# Fitting a nanobody to a copper chaperone

How can a binder cover a patch of nonpolar side chains while satisfying the charges around it? That is the problem at this site on a copper chaperone from Eubacteriales, where two helices and nearby loops set alanine, valine and leucine among acidic and basic residues.

The target sequence is: MKEIIMELEDLSCPVCAQKVNDALKNVAGVENVDVSFNTGRAKVKFDPDRQSQDEIKKLVEKLGYGVKSIK

The starting nanobody is: QVQLQESGGGLVQAGGSLRLSCAASGSDLSFHTMGWYRQAPGKEREFVAGIDWIGNTDYADSVKGRFTISRDNAKNTVYLQMNSLKPEDTAVYYCAVAKYLLLRIRELREEDFAYWGQGTQVTVSS

Structure prediction before any mutation:
Amino acid sequence: MKEIIMELEDLSCPVCAQKVNDALKNVAGVENVDVSFNTGRAKVKFDPDRQSQDEIKKLVEKLGYGVKSIK
Amino acid sequence: QVQLQESGGGLVQAGGSLRLSCAASGSDLSFHTMGWYRQAPGKEREFVAGIDWIGNTDYADSVKGRFTISRDNAKNTVYLQMNSLKPEDTAVYYCAVAKYLLLRIRELREEDFAYWGQGTQVTVSS
């Protein structure tokens, strides 16, 4: 399993954070998600054989949130 | 509560063409893998074609080179262009949408589909 933390732009409300969380939890190969509007971070644990951080980043960007960095 | 409505079926002579459409409502399906299955009378439902969210496709061997799956995310619609139709293509064709986002086409299995349309009849006469 691989774990990343994405620093998100414009994640400013609990409803927005919940929508991102719900989408990420429904991604193939994702095991665990924690999205915090307080910190603007999305922590995602996923199977690197089934999913990639680049595809997850693309999903977040298409949902309307910039990704400033990934650790 | 995704709703799927197939259209474009009908009666066509062997060698002819049809284009099936599957319009989705209730949710934006841009990030979903979508597919077409078919079921002839007395047979098991079988995979026809699938397309993932970035446009990679897969086809059953029996339809390769004759059928083309495509999608239009702006219309929330998936299509199946069926050329060089044969009597053995006669079936009810079902549109389906996978439950997981970003599912790779190579990992797609029938149990991954959560939403199914009502089906449209395709009949190919000899």

Every structure and binding outcome here comes from computational prediction, not measurement. Residues are numbered sequentially along each chain, not by an antibody scheme.

At the start, the binder's F31 in CDR1 and W53 in CDR2 rest against a target helix, while CDR3 supplies the other contacts through residues 99 to 104 and 107. All mutations are in the binder, and the starting nanobody is the first running best.

## 1. E107->H

Suppose you can only afford designs that improve binding. Does E107->H qualify? It doesn't; predicted binding is flat. Histidine still lies against target R50 but trades glutamate's salt bridge for a hydrogen bond to the backbone of target D49. Binder R104 leaves those two residues to pair with target E55. The exchanges seem to cancel, and E107 stays.

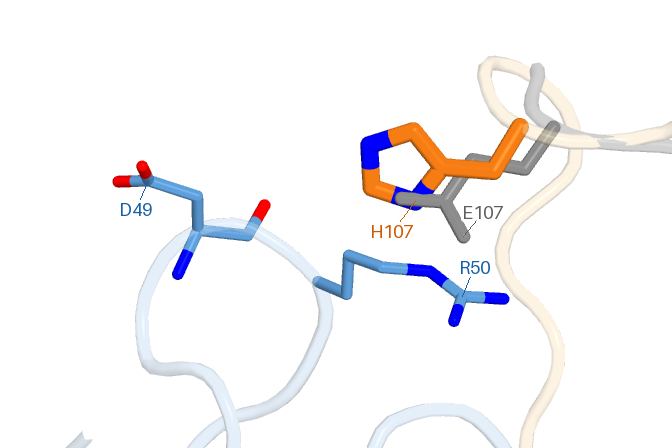
E107->H beside target D49 and R50, with the old side chain gray, the new one orange and target residues blue. Throughout, dashed lines are the polar contacts of just the one model drawn; a bond that most other predictions lack is treated as absent in the text.

## 2. Y100->F and L103->I

How would you rate Y100->F with L103->I? Harmful, the prediction suggests. Phenylalanine keeps tyrosine's contact with target A28 and adds target N26, but isoleucine only grazes A28, and binder R104 loses its hydrogen bond to the target's D49 backbone. This design alone cannot assign the blame, and neither mutation is kept.

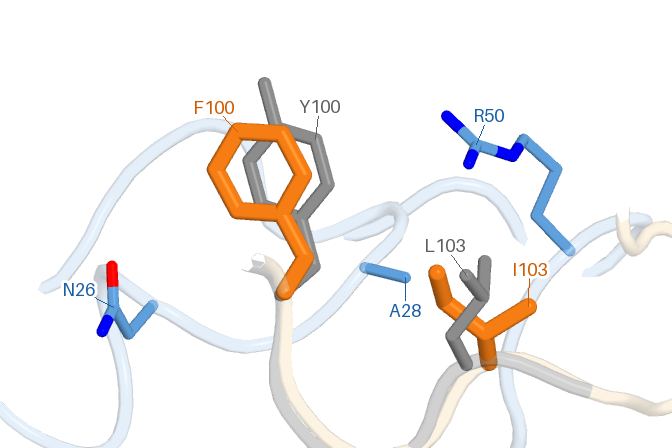
Y100->F and L103->I near target N26, A28 and R50.

## 3. Y100->E

Does Y100->E undermine what the running best already does well? No, it builds on it, with better predicted binding. Glutamate rests on target A28 as tyrosine did and adds a salt bridge to target R50. Gaining a charge partner while keeping the old contact probably explains the improvement. E100 joins the running best.

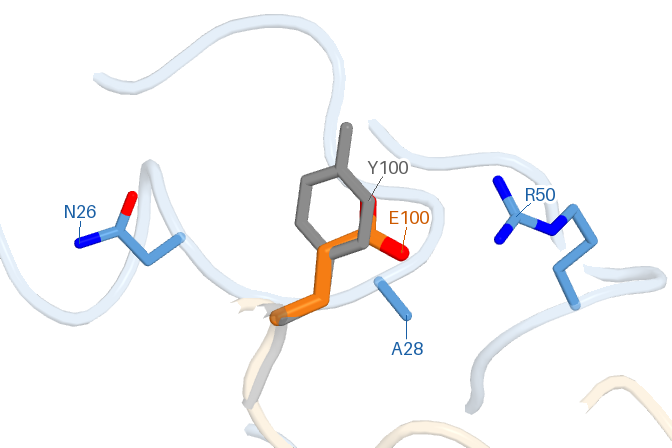
Y100->E near target N26, A28 and R50.

## 4. L101->W and L102->V

Consider L101->W with L102->V. Does the pair raise, lower or preserve binding? It lowers predicted binding sharply. Binder L101 covers target A23, N26, V27 and L59, while binder L102 sits against target V27, Q51, E55 and L59. After the mutations, neither residue can be placed reliably. Enlarging one while shortening its neighbor may spoil the fit, and both leucines stay.

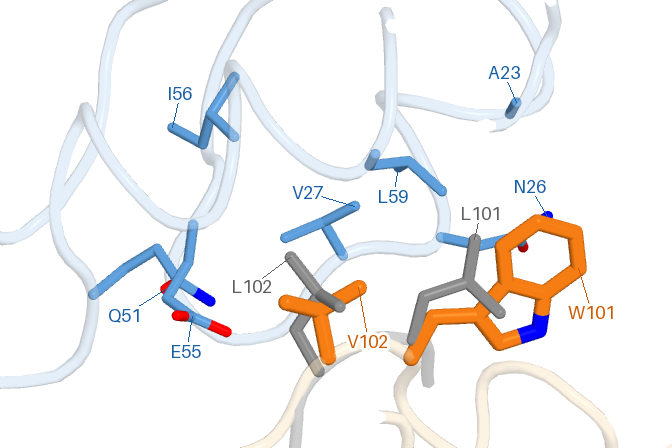
L101->W and L102->V among target A23, N26, V27, Q51, E55 and L59.

## 5. F31->D

If only improvements are worth paying for, does F31->D qualify? No; computed binding is about the same. The CDR1 phenylalanine lies against target L59 and K62. Aspartate gives up the leucine but forms a salt bridge with the lysine, which plausibly repays the lost nonpolar contact. The running best keeps F31.

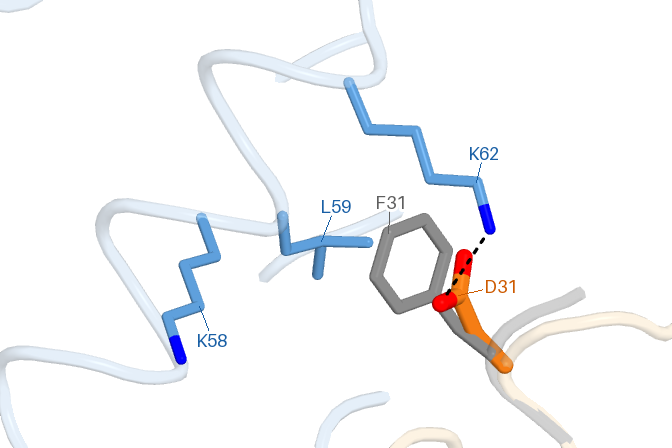
F31->D beside target K58, L59 and K62.

## 6. L103->I

How does L103->I rate on its own? It is predicted to harm binding. Isoleucine branches closer to the backbone than leucine and nearly loses touch with target A28. Binder R104 also lets go of target D49 and R50, and binder E107 loses its salt bridge to R50. Leucine may help position this stretch of CDR3, which could also explain design 2. L103 stays.

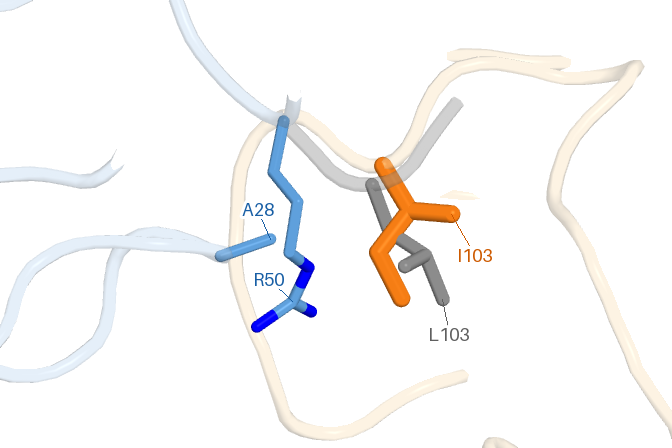
L103->I near target A28 and R50.

## 7. I54->N and L101->I

Do I54->N and L101->I undermine the running best? No, they build on it, and predicted binding improves. In CDR2, isoleucine hardly reaches target E55, whereas asparagine's amide hydrogen-bonds to both E55 and K58 on that helix. In CDR3, I101 covers fewer residues than leucine but retains target V27 and L59, along with the backbone hydrogen bonds to target N26 and A28.

The new polar contacts are a tempting explanation, but neither mutation is tested alone. Both enter the running best, alongside E100.

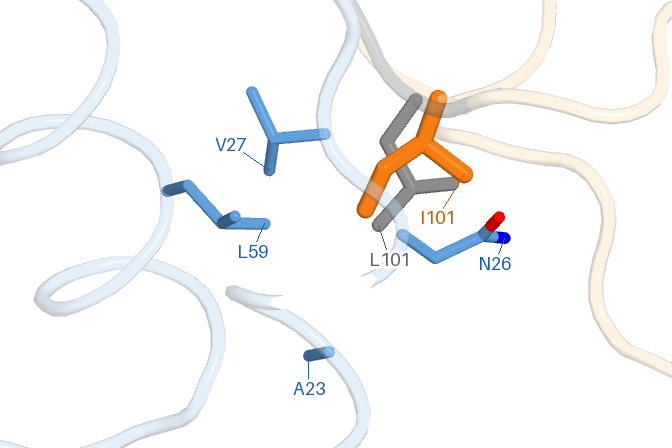
L101->I among target A23, N26, V27 and L59.

## 8. L102->V

Does L102->V raise, lower or preserve binding? It lowers it in the prediction. Valine touches the same target residues, V27, E55 and L59, and keeps the backbone hydrogen bond to target Q51, so its own contacts don't explain the drop. Elsewhere, binder E107 loses its salt bridge to target R50, and binder R109 brings a like charge close to that arginine. The shorter side chain may shift the loop. L102 stays.

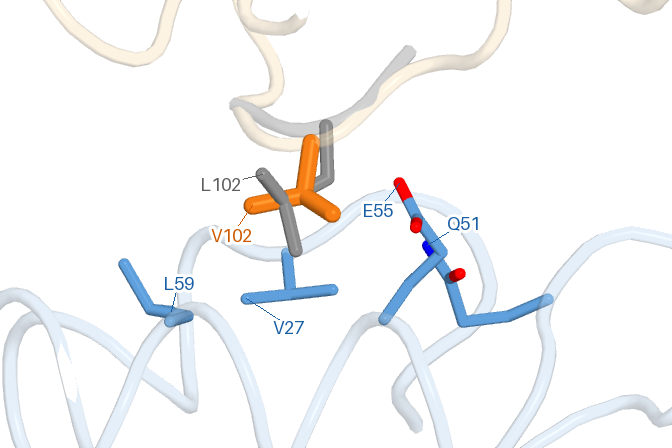
L102->V among target V27, Q51, E55 and L59.

## 9. N54->I and E100->R

On a budget reserved for gains, does N54->I with E100->R qualify? It doesn't; predicted binding goes down. Isoleucine gives up the hydrogen bonds to target E55 and K58, and binder W53 loses contacts with both. Arginine finds the backbone of target V27 but forfeits the salt bridge to target R50. Either loss could matter, so the running best keeps N54 and E100.

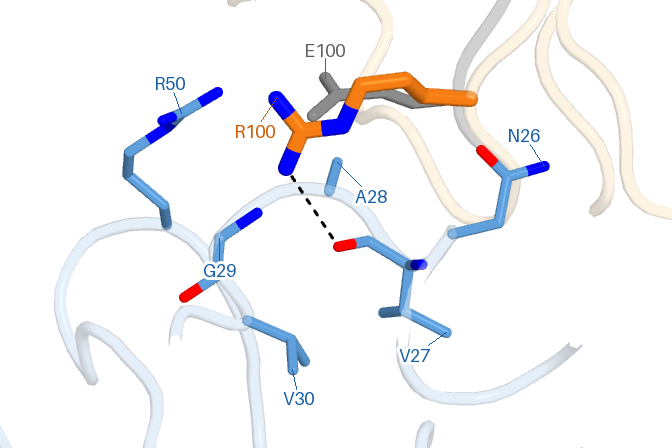
E100->R near target V27, A28 and R50.

## 10. I101->R

What rating would you give I101->R? Very harmful, by the prediction. The backbone hydrogen bonds to target N26 and A28 survive, as does contact with target V27, but the side chain leaves target L59. Binder N54 also loses its bond to target K58. A charged group is probably a poor match for this nonpolar patch, and I101 stays.

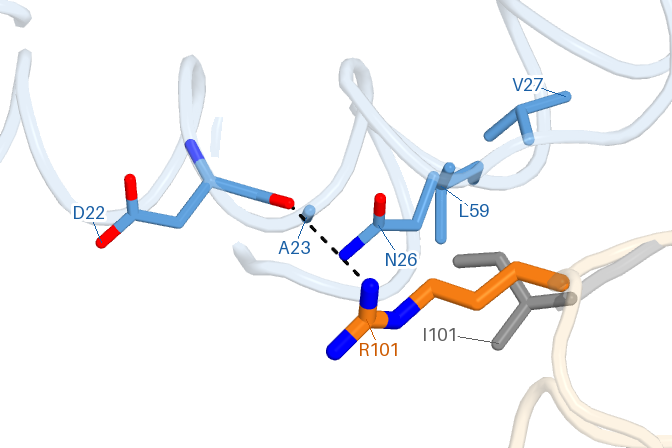
I101->R near target A23, N26, V27 and L59.

## 11. N54->S and L102->M

Do N54->S and L102->M undercut what the running best does well? Yes, modelled binding weakens. Methionine reproduces leucine's contacts, but serine, shorter than asparagine, makes no lasting contact with the target. Binder W53 also loses its hydrogen bond to target E55 and its contact with target K58. This points toward CDR2, although methionine cannot be cleared. Neither mutation is kept.

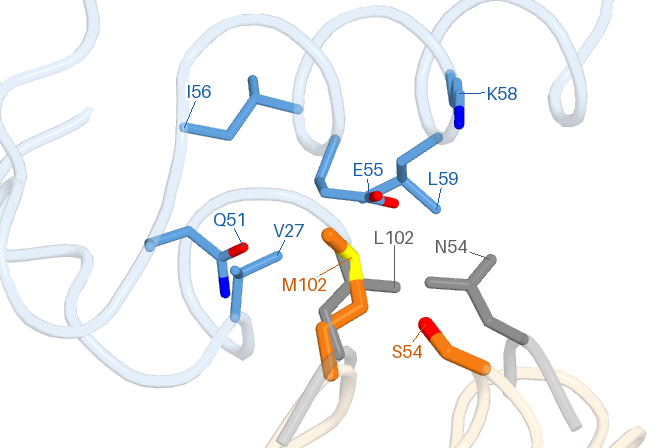
N54->S and L102->M near target V27, Q51, E55, K58 and L59.

## 12. R104->Y

Take R104->Y. Does binding rise, fall or hold? It is predicted to fall. Tyrosine lies against target R50 and Q51 but lacks arginine's hydrogen bond to the target's D49 backbone. Binder W53 and N54 both lose contact with target K58 as well. The ring's contacts apparently cannot cover these losses, and R104 stays.

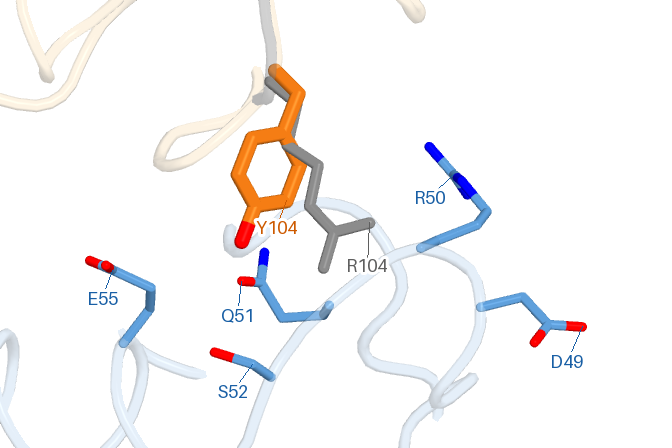
R104->Y beside target D49, R50 and Q51.

## 13. F31->I

You can fund only a design that binds better. Does F31->I make the cut? No; predicted binding drops steeply. Isoleucine still touches target L59 and K62 but misses target L63, which phenylalanine reaches in the running best. Binder W53, N54 and K99 each lose a contact too.

Since aspartate is tolerated here, a ring is not essential. Isoleucine may fail because it offers neither the ring's reach nor the acid's salt bridge. F31 stays.

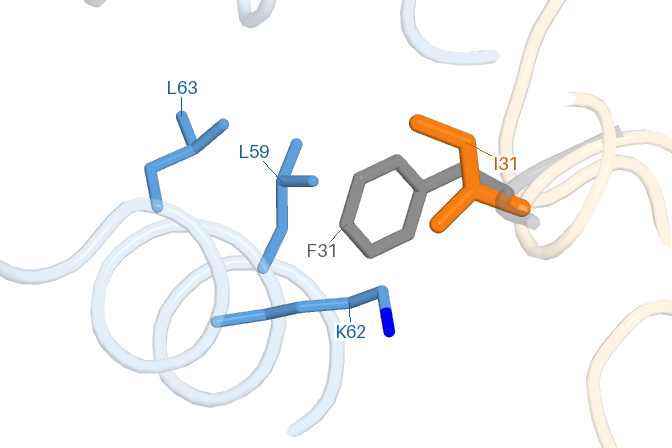
F31->I beside target L59, K62 and L63.

## 14. I101->V

How would you judge I101->V? Harmful to binding, as computed. Valine, one carbon smaller, keeps the backbone hydrogen bonds and target V27 but falls short of target L59. Arginine loses that same contact, which suggests that spanning V27 and L59 matters at this position. I101 stays.

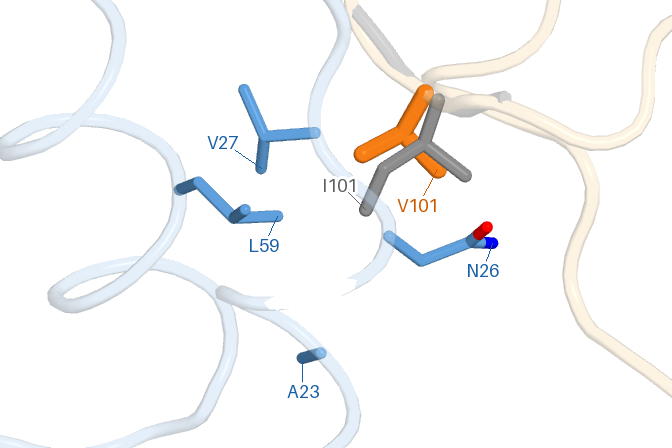
I101->V among target A23, N26, V27 and L59.

## 15. I101->W

Does I101->W undermine the running best? No, it keeps pace in predicted binding. Tryptophan preserves the backbone bonds, spans target V27 and L59, and also covers target A23 and N26, while binder K99 loses its backbone bond to N26. There appears to be room for bulk, so tryptophan alone is unlikely to explain design 4. With no clear gain, I101 stays.

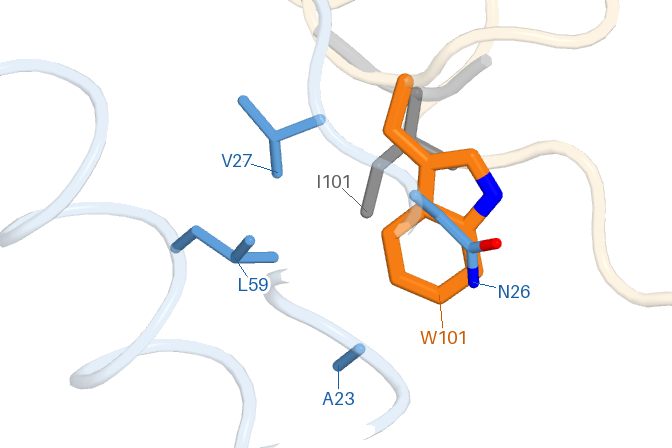
I101->W among target A23, N26, V27 and L59.

## 16. F113->N

Consider F113->N. Does it raise, lower or preserve binding? It raises predicted binding. Neither side chain at this CDR3 position makes sustained contact with the target, and binder N54 actually loses its hydrogen bond to target K58. The contacts do not explain the gain, though an effect on loop shape is possible. N113 joins the running best.

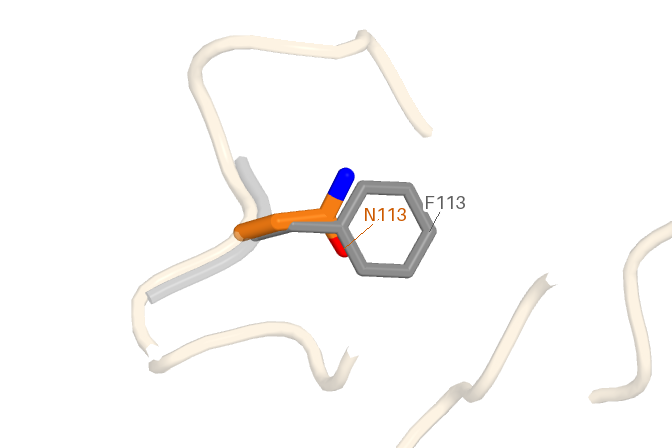
F113->N, with no target residue close enough to be drawn.

## 17. L102->D

With money only for improvements, would you choose L102->D? You wouldn't; predicted binding falls a long way. Leucine sits against target V27, E55 and L59, whereas aspartate has no dependable placement. It would probably bury a charge beside nonpolar side chains and the target's own acidic E55. L102 stays.

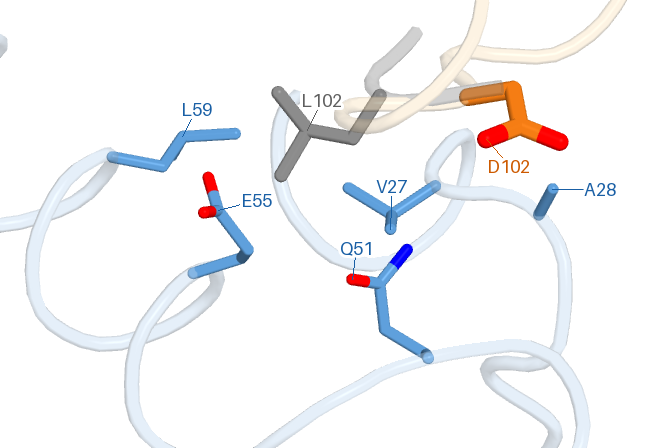
L102->D near target V27, Q51, E55 and L59.

## What this target wants

The best design carries I54->N, Y100->E, L101->I and F113->N. Its interface is confidently modelled, and its predicted binding is far better than that of the starting nanobody.

Its sequence is: QVQLQESGGGLVQAGGSLRLSCAASGSDLSFHTMGWYRQAPGKEREFVAGIDWNGNTDYADSVKGRFTISRDNAKNTVYLQMNSLKPEDTAVYYCAVAKEILLRIRELREEDNAYWGQGTQVTVSS

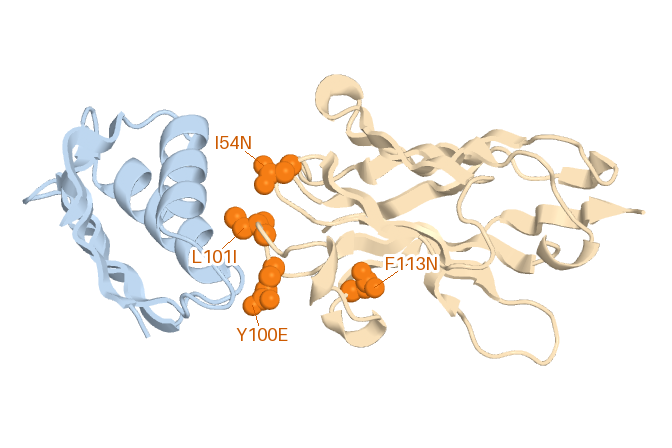
The final complex, with the target pale blue, the binder pale orange and side chains that differ from the start as orange spheres.

The predictions favor a nonpolar center over target V27 and L59. Binder position 101 does best with a hydrophobic side chain that reaches both, such as isoleucine or tryptophan, while its backbone pairs with target N26 and A28. Leucine is the best residue tried at binder 102, on the same patch, and at 103, against A28.

Around that center, they favor polar partners. Binder E100 pairs with target R50, as does the more replaceable E107, and binder R104 hydrogen-bonds to the target's D49 backbone. Along the target helix, binder W53 and N54 bond to E55, while binder position 31 accepts either phenylalanine against L59 and K62 or aspartate paired with K62. Away from the interface, asparagine is favored at binder 113 for reasons the contacts leave open.

The predictions argue most strongly against charge in the center, as with arginine at binder 101 or aspartate at 102, and against isoleucine at 31. They also disfavor valine at 101 or 102, isoleucine at 103 and tyrosine at 104. At this site, even a swap between similar nonpolar side chains calls for attention to length and branching.